# Mutating a nanobody against a Fictibacillus HEPN domain protein

A glutamate stands out on the helical surface considered here, offering a negative charge next to a stretch of leucines and isoleucines. It belongs to the target, a Swt1-like HEPN domain-containing protein from Fictibacillus.

Target sequence: MQEQIRHMKNAYAQLYEIENTLRLIITSTMETKYGANWYNIISIKLLKRRPHKEFINLNFHELITLFRISPELIKIFPINIIKSFPSIYPIRNKIAHCKYLNDDELLKLNNFHLRFINVLSSMQKVKIDRYSIETFGKH

Starting nanobody: DVQLQASGGGSVQAGGSLRLSCVASQNIGSFIILGWYRQVPGSQRERVALISSVFTDFAGSVEGRFTISRDNAKNSIYLQMNNLKPEDSAVYYCRALFGGDYWGQGTQVTVSS

Computed backbone of the complex, before any changes:
């Protein structure tokens, strides 16, 4: 009981970080291109309809859909990472319904979370290098 | 209904530093994303920095010069601004997202050459 509770706390934390980092990346990327009204704009442009709920209320698979259909978002992650997100949908649904994960599911989520964090770290390094090159190149 | 109080603005010479603070009236742990935006008169607010639990994002114009942090115990987020330039002059607003969508009242930053 105590060990399973600890595992589920960690699993929830991993999912929380993945899902909400995706919301941050979507928000920052789309605000840069479309401004403050970005969600209404992309809903009409990409989804061909007005939004029926606020962006915060999109569930995990809806966030991944935005990454797949948007030219600005699809290239942020390696395509193999984007294609692998659906493999954790059953795990995400179990966590959302307060169901225990077995050892294989815990391992799968942990490995996915590590890959995700490593990709984020690489993204930060690439952005810094590009900025430095552009700054020095113009002097 | 959440209130955000931004402070720490002021006047500084180019190359100088400032630290902005934003204090929330409620536990900031209820907000998924916190951040700073800035606005020059006649322009729209532009994103400066966002922070989640594991990721920070910066506008290209400030990357490498600014850092963002949060202190959940003090219900606060901070923007450390180094190597300031005249083009950084603006009203800076803090924002709390995904527990609502709330803005602070803003704090003026003026950088003179």
């Amino acid at each position: 009981m105590q060990e399973q509770i600890r595992h589920m706390k960690n699993a929830y934390a991993q999912l929380y970080e993945i899902e909400n980092t995706l919301r941050l990346i979507i928000t920052s990327t789309m605000e840069t291109k479309y401004g403050a009204n970005w969600y209404n704009i992309i809903s009409i442009k990409l989804l061909k309809r007005r939004p029926h709920k606020e962006f915060i209320n999109l569930n995990f698979h809806e966030l991944i859909t935005l990454f797949r259909i948007s030219p600005e978002l699809i290239k942020i992650f390696p395509i193999n990472i984007i294609k692998s997100f659906p493999s954790i949908y059953p795990i995400r649904n179990k966590i959302a319904h307060c169901k225990y994960l077995n050892d294989d599911e815990l391992l799968k989520l942990n490995n996915f979370h590590l890959r995700f964090i490593n990709v984020l770290s690489s993204m930060q390094k690439v952005k810094i290098d590009r900025y430095s090159i552009e700054t020095f190149g113009k002097h | 209904d959440v209130q955000l109080q931004a402070s720490g603005g002021g006047s500084v010479q180019a190359g100088g530093s400032l630290r902005l603070s934003c204090v929330a009236s409620q536990n900031i742990g209820s907000f998924i994303i916190l951040g700073w935006y800035r606005q020059v008169p006649g322009s729209q607010r532009e994103r400066v920095a966002l922070i989640s639990s594991v990721f920070t994002d910066f506008a290209g114009s400030v990357e490498g010069r600014f850092t963002i942090s949060r202190d959940n115990a003090k219900n606060s987020i901070y923007l450390q601004m180094n190597n300031l330039k005249p083009e950084d002059s603006a009203v800076y607003y803090c924002r709390a997202l995904f527990g609502g969508d709330y803005w602070g009242q803003g704090t003026q930053v003026t950088v003179s050459s």

All structures and binding effects here are model predictions, not experimental findings. Numbering runs sequentially along each chain, without an antibody scheme.

That glutamate, Glu31, initially forms a salt bridge with binder Arg95 and a hydrogen bond with binder Tyr37. Nearby, the binder's CDR2 loop lies across target Thr21, Leu24 and Leu120. Every mutation is in the binder, and each mutant is compared with the parent sequence, the best design so far.

## Ser52Asn/Phe98Ile

Q: Is Ser52Asn/Phe98Ile harmful or helpful?

A: Very helpful, the prediction suggests, and this becomes the parent sequence. In CDR2, Ser52 only grazes target Thr21 and Leu24, whereas the longer Asn hydrogen-bonds to Thr21 and rests against Leu24. Binder Ser53 also gains a hydrogen bond to target Glu17. In CDR3, position 98 gives up a faint contact with target Ile56. The new bonds plausibly explain the gain, though neither mutation is tested alone.

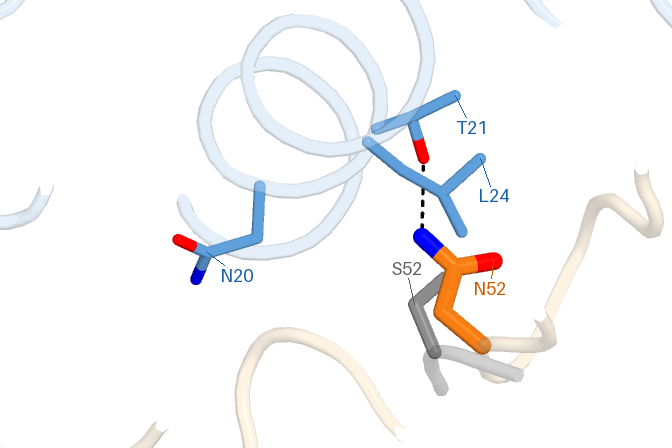
Ser52Asn, with the old side chain gray, the new one orange, and target Asn20, Thr21 and Leu24 blue. Here and below, any dashes link polar atoms that lie close in one sampled model; the discussion ignores those that don't recur across predictions.

## Phe55Trp

Q: True or false: Phe55Trp changes predicted binding very little.

A: True, and the parent sequence stays. This CDR2 residue keeps its contacts with target Ile25, Leu120, Met123 and Gln124 but leaves Thr21 and Leu24. This largely nonpolar patch seems to accept either aromatic ring.

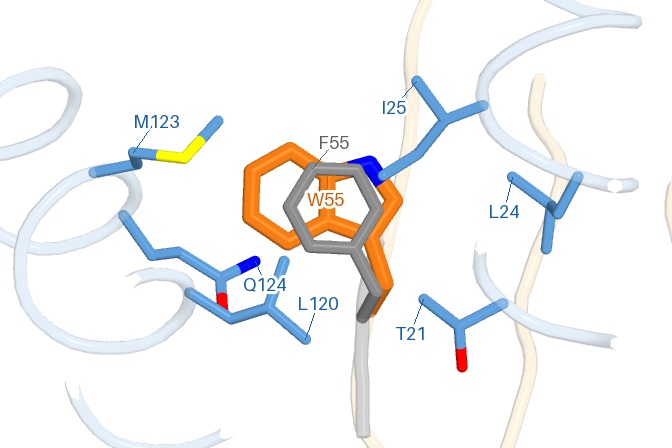
Phe55Trp beside target Ile25, Leu120, Met123 and Gln124.

## Ser53Trp

Q: Is Ser53Trp likely to harm binding?

A: Yes, likely very harmful. Ser53 in CDR2 hydrogen-bonds to target Glu17, and with Trp the binder cannot be placed reliably. A bulky ring probably fits poorly where a small hydroxyl meets the carboxylate.

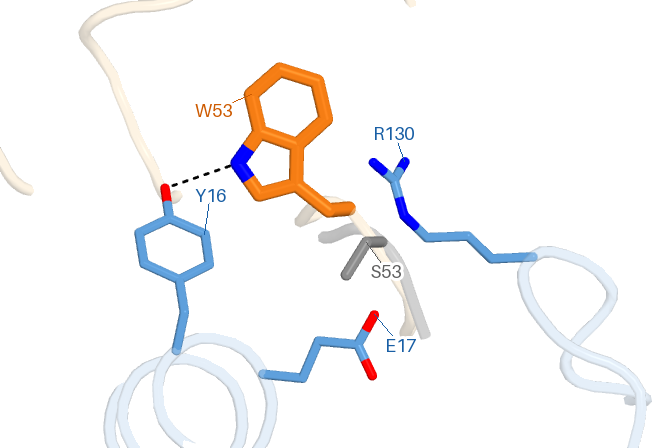
Ser53Trp with target Tyr16, Glu17 and Arg130.

## Phe31Leu/Arg95Ser

Q: Does Phe31Leu/Arg95Ser retain less predicted affinity than the parent sequence?

A: Yes, far less, and no dependable binding position emerges. Phe31 in CDR1 merely brushes target Tyr16, while Arg95 in CDR3 pairs with target Glu31. Ser cannot form that salt bridge, making it the likelier cause, though the two changes are not separated.

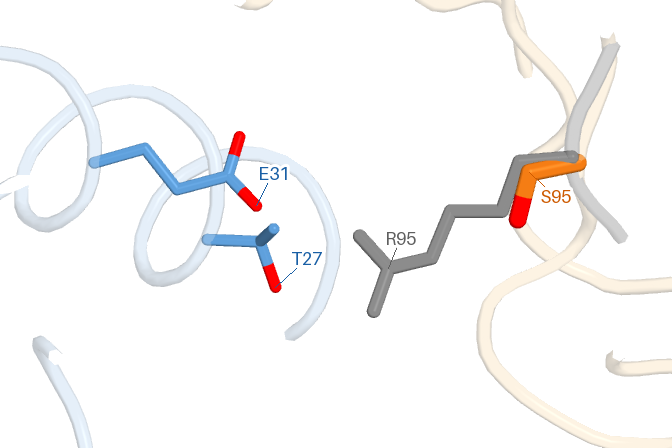
Arg95Ser, overlaid on the parent's pose, with target Thr27 and Glu31.

## Phe31Trp/Asp57Gly

Q: What happens to affinity when Phe31Trp/Asp57Gly is introduced?

A: Predicted affinity falls sharply, and the binder's placement becomes uncertain. Trp adds bulk near target Tyr16, while Gly removes the CDR2 side chain that leans on target Ser28 and may loosen the backbone. Either could be responsible.

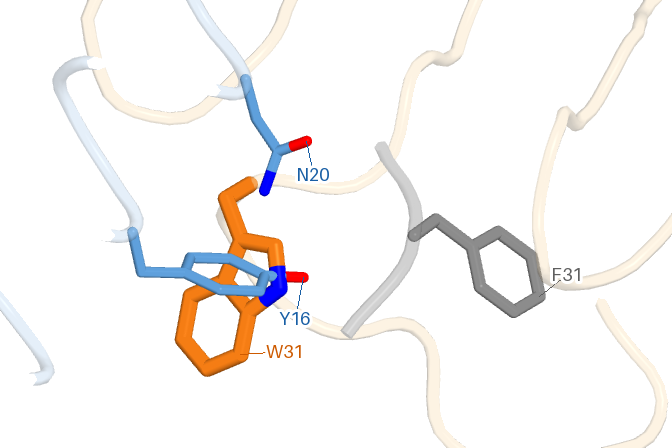
Phe31Trp, overlaid on the parent's pose, with target Tyr16 and Asn20.

## Val54Ser/Leu97Tyr

Q: What is the expected binding consequence of Val54Ser/Leu97Tyr?

A: Decline, and a large one. Val54 in CDR2 nestles against target Glu17, Thr21 and Ile117. Ser keeps only Glu17, gaining a hydrogen bond to it while binder Ser53 loses its own. In CDR3, Tyr97 meets target Ile56 just as Leu does, so lost nonpolar contact at 54 is the more visible suspect.

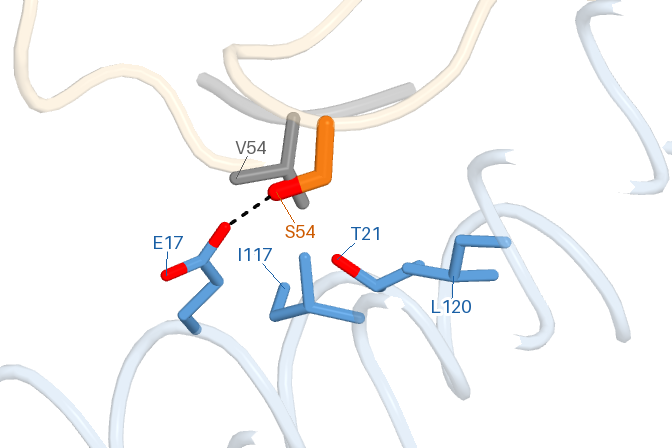
Val54Ser with target Glu17, Thr21, Ile117 and Leu120.

## Phe55His/Thr56Leu

Q: Is Phe55His/Thr56Leu harmful or helpful?

A: Very harmful, by prediction, with no trustworthy model of the complex. His is smaller and more polar than Phe, probably a poor match for target Ile25, Leu120 and Met123. Thr56 bonds to target Gln124 through its backbone, which Leu could in principle also do, but its share of the loss is unknown.

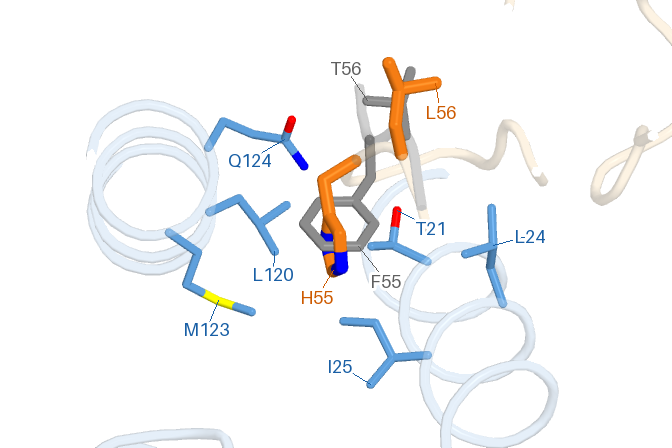
Phe55His/Thr56Leu, overlaid on the parent's pose, with target Leu24, Leu120, Met123 and Gln124.

## Asp57Pro

Q: True or false: Asp57Pro changes predicted binding very little.

A: False; it deteriorates greatly. Pro touches target Leu24 instead of Ser28. Binder Leu50 also loses Ser28, and framework Arg47 loses its hydrogen bonds to the Ser28 backbone and Thr32. The rigid ring may shift how this face of the nanobody sits.

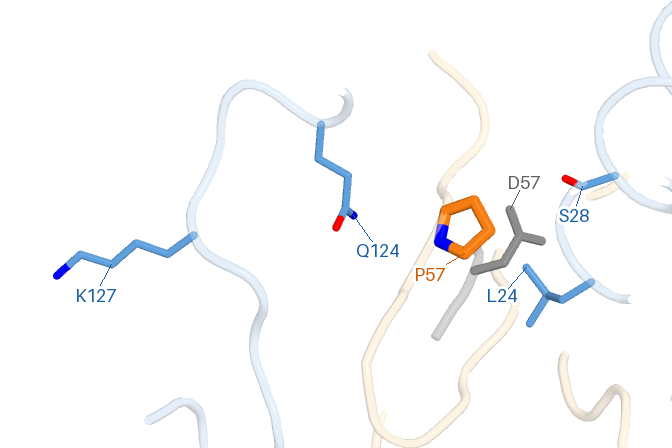
Asp57Pro with target Leu24, Ser28, Gln124 and Lys127.

## Phe31Ile/Ile32Ala

Q: Is Phe31Ile/Ile32Ala likely to harm binding?

A: No, it is likely beneficial, and it becomes the parent sequence. Ile31 skims target Tyr16 as Phe does. Ile32 presses on target Asn20 and Ile56, whereas Ala only grazes Tyr16 and Asn20. The contacts do not explain the gain, though smaller side chains might let CDR1 settle more easily.

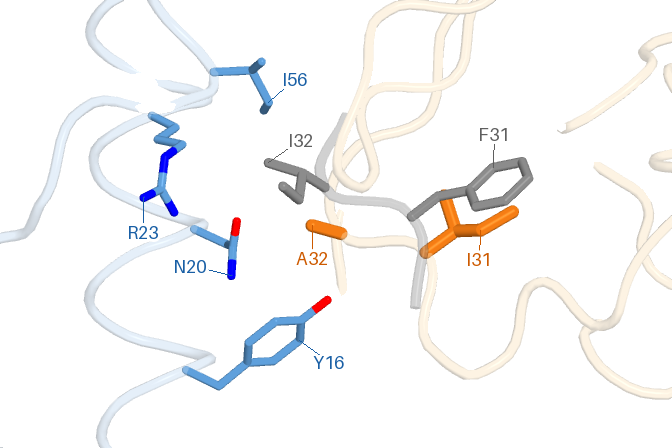
Phe31Ile/Ile32Ala with target Tyr16, Asn20, Arg23 and Ile56.

## Asp57Tyr

Q: Does Asp57Tyr retain less predicted affinity than the parent sequence?

A: Yes, much less, and the binder finds no reliable position. A large aromatic replaces the short acid beside target Ser28. Since Pro and Gly mutants also fare badly, Asp may help shape CDR2 beyond making this modest contact.

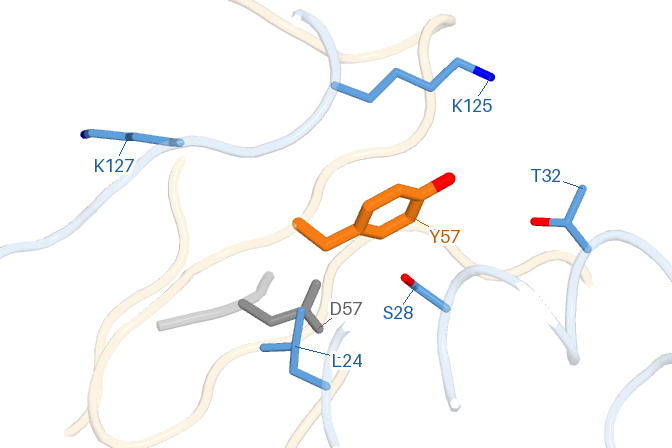
Asp57Tyr with target Leu24, Ser28, Thr32 and Lys127.

## Val54Tyr/Thr56Ser

Q: What happens to affinity when Val54Tyr/Thr56Ser is introduced?

A: Computed affinity drops steeply, leaving the arrangement unresolved. Val54 now sits among target Glu17, Thr21, Ile117 and Leu120, where Tyr may be too large. Ser56 retains the backbone that bonds to target Gln124 and looks milder, but is not tested alone.

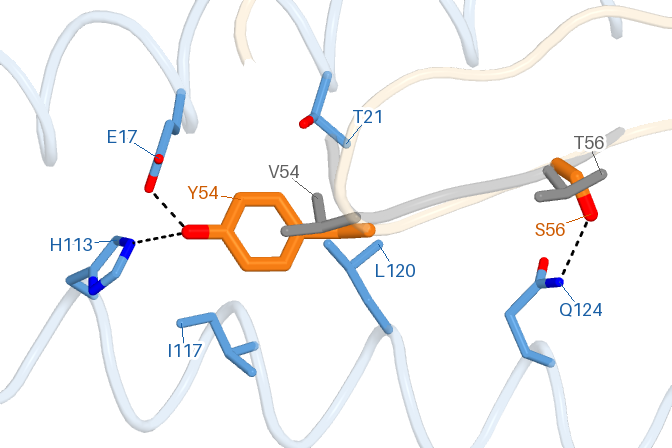
Val54Tyr/Thr56Ser with target Glu17, Thr21, Ile117, Leu120 and Gln124.

## Leu50Ser/Ile51Pro

Q: What is the expected binding consequence of Leu50Ser/Ile51Pro?

A: Decline, a severe one, with no credible docking. Leu50 covers target Leu24, Thr27 and Ser28, a surface Ser would struggle to reach. Ile51 hardly meets Leu24, but Pro could distort the strand leading into the CDR2 turn.

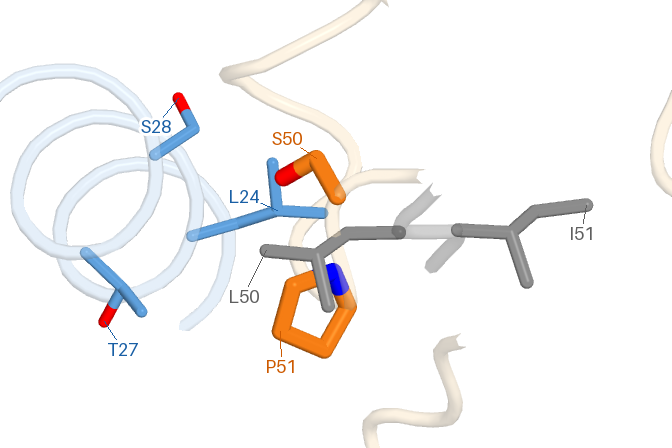
Leu50Ser/Ile51Pro, overlaid on the parent's pose, with target Leu24, Thr27 and Ser28.

## Gly29Ser/Ser30Arg

Q: Is Gly29Ser/Ser30Arg harmful or helpful?

A: Neither, according to the prediction, so the parent sequence stays. CDR1 position 29 has no lasting target contact either way, and Arg30 loses the slight touch Ser makes with target Tyr16. Both positions seem peripheral.

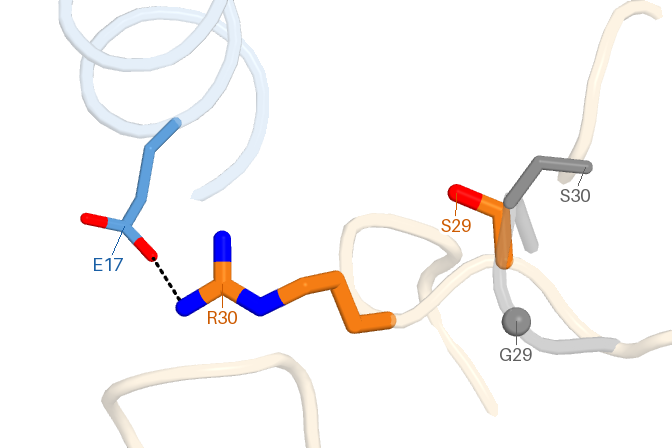
Gly29Ser/Ser30Arg near target Glu17, with the parent overlaid on the mutant's pose.

## Phe55Ser/Gly99Leu

Q: True or false: Phe55Ser/Gly99Leu changes predicted binding very little.

A: False; it worsens markedly, and the placement cannot be trusted. Ser removes the ring spanning target Leu24, Ile25, Leu120 and Met123, probably leaving them uncovered. Leu99 may contribute by adding bulk where CDR3 passes target Ile56 and Asn57.

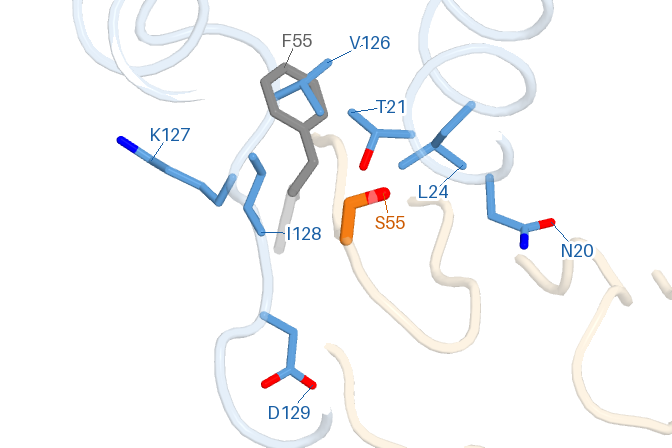
Phe55Ser with target Asn20, Thr21, Leu24 and Lys127.

## Phe55Gln/Leu97Phe

Q: Is Phe55Gln/Leu97Phe likely to harm binding?

A: Yes, likely by a wide margin, with no convincing complex. Gln puts a polar amide on the patch around target Leu120, while Phe enlarges the residue touching target Ile56. Every polar replacement at 55 accompanies a large predicted loss, which suggests a need for a hydrophobic ring, although each comes with a second mutation.

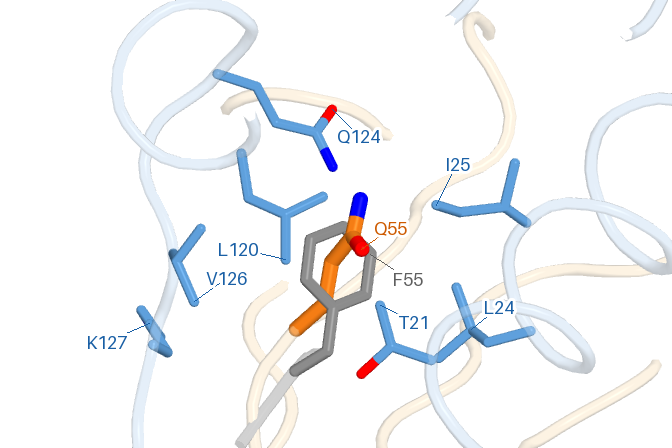
Phe55Gln with target Leu24, Ile25, Leu120 and Gln124.

## Ile33Pro

Q: Does Ile33Pro retain less predicted affinity than the parent sequence?

A: No, it holds more, and it becomes the parent sequence. This CDR1 residue keeps target Leu24 and trades Arg23 for Asn20. Binder Ile31 gains contact with target Glu17, and binder Arg47 forms a salt bridge with target Glu31, although binder Phe55 leaves target Leu24 and Ile25. Pro may hold the loop in a favorable shape.

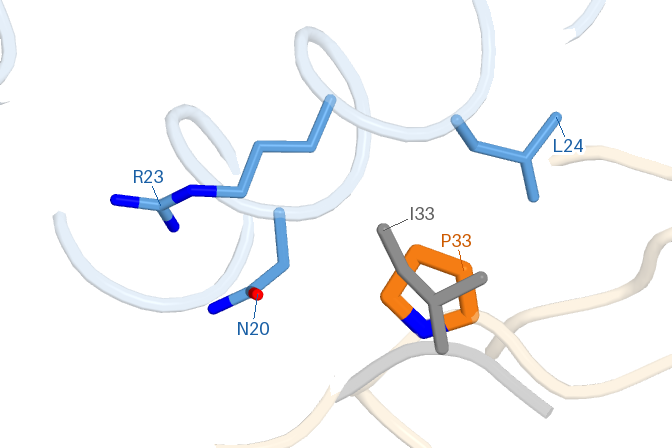
Ile33Pro with target Asn20, Arg23 and Leu24.

## Pro33Gly/Leu97Gly

Q: What happens to affinity when Pro33Gly/Leu97Gly is introduced?

A: Modelled affinity falls a long way. Gly33 loses target Asn20 and scarcely reaches Leu24, while Gly97 lets go of target Ile56. New hydrogen bonds from binder Thr56 and Asp57 to target Gln124 and Ser28 do not compensate. Lost packing and looser loops may both matter.

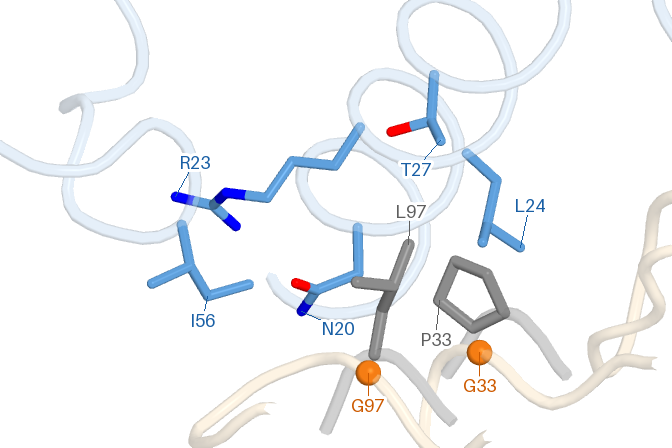
Pro33Gly/Leu97Gly with target Asn20, Leu24 and Ile56.

## What this target wants

The best design carries Phe31Ile/Ile32Ala/Ile33Pro/Ser52Asn/Phe98Ile. It is predicted to bind far better than the starting nanobody, with a confidently modelled interface.

Final sequence: DVQLQASGGGSVQAGGSLRLSCVASQNIGSIAPLGWYRQVPGSQRERVALINSVFTDFAGSVEGRFTISRDNAKNSIYLQMNNLKPEDSAVYYCRALIGGDYWGQGTQVTVSS

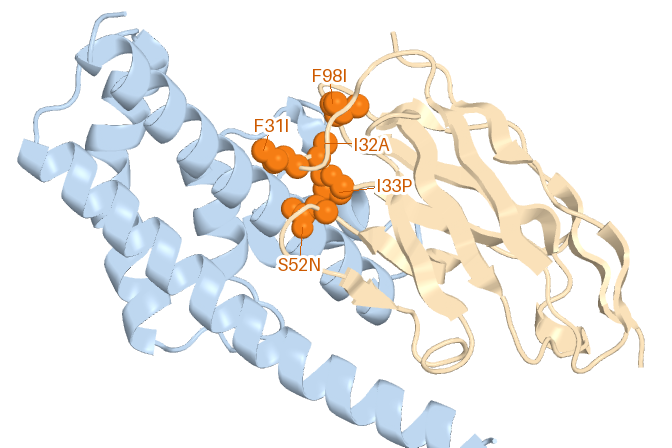
The final complex, with the target pale blue, the binder pale orange and the side chains that differ from the start as orange spheres.

The predictions favor a CDR2 that combines nonpolar packing with well-placed hydrogen bonds. Binder Leu50 covers target Leu24, compact Val54 fits against target Ile117 and Leu120, and Phe55 meets target Leu120 and Met123, with Trp tolerated there in an earlier parent. Small polar Asn52 and Ser53 bond to target Thr21 and Glu17, the Thr56 backbone bonds to target Gln124 and Lys127, and Asp57 rests on target Ser28.

Around target Glu31, the models favor the positive charges of binder Arg47 and Arg95, joined by the hydroxyl of Tyr37. In CDR1 they prefer Ile31, Ala32 and Pro33 near target Tyr16, Asn20 and Leu24, while binder Leu97 supplies a nonpolar contact with target Ile56.

They argue most directly against Trp at binder position 53 and Pro or Tyr at 57. Paired mutations also caution against polar residues at 50, 54 and 55, a large ring at 54, Pro at 51, Gly at 33 and 97, and removing the charge at 95.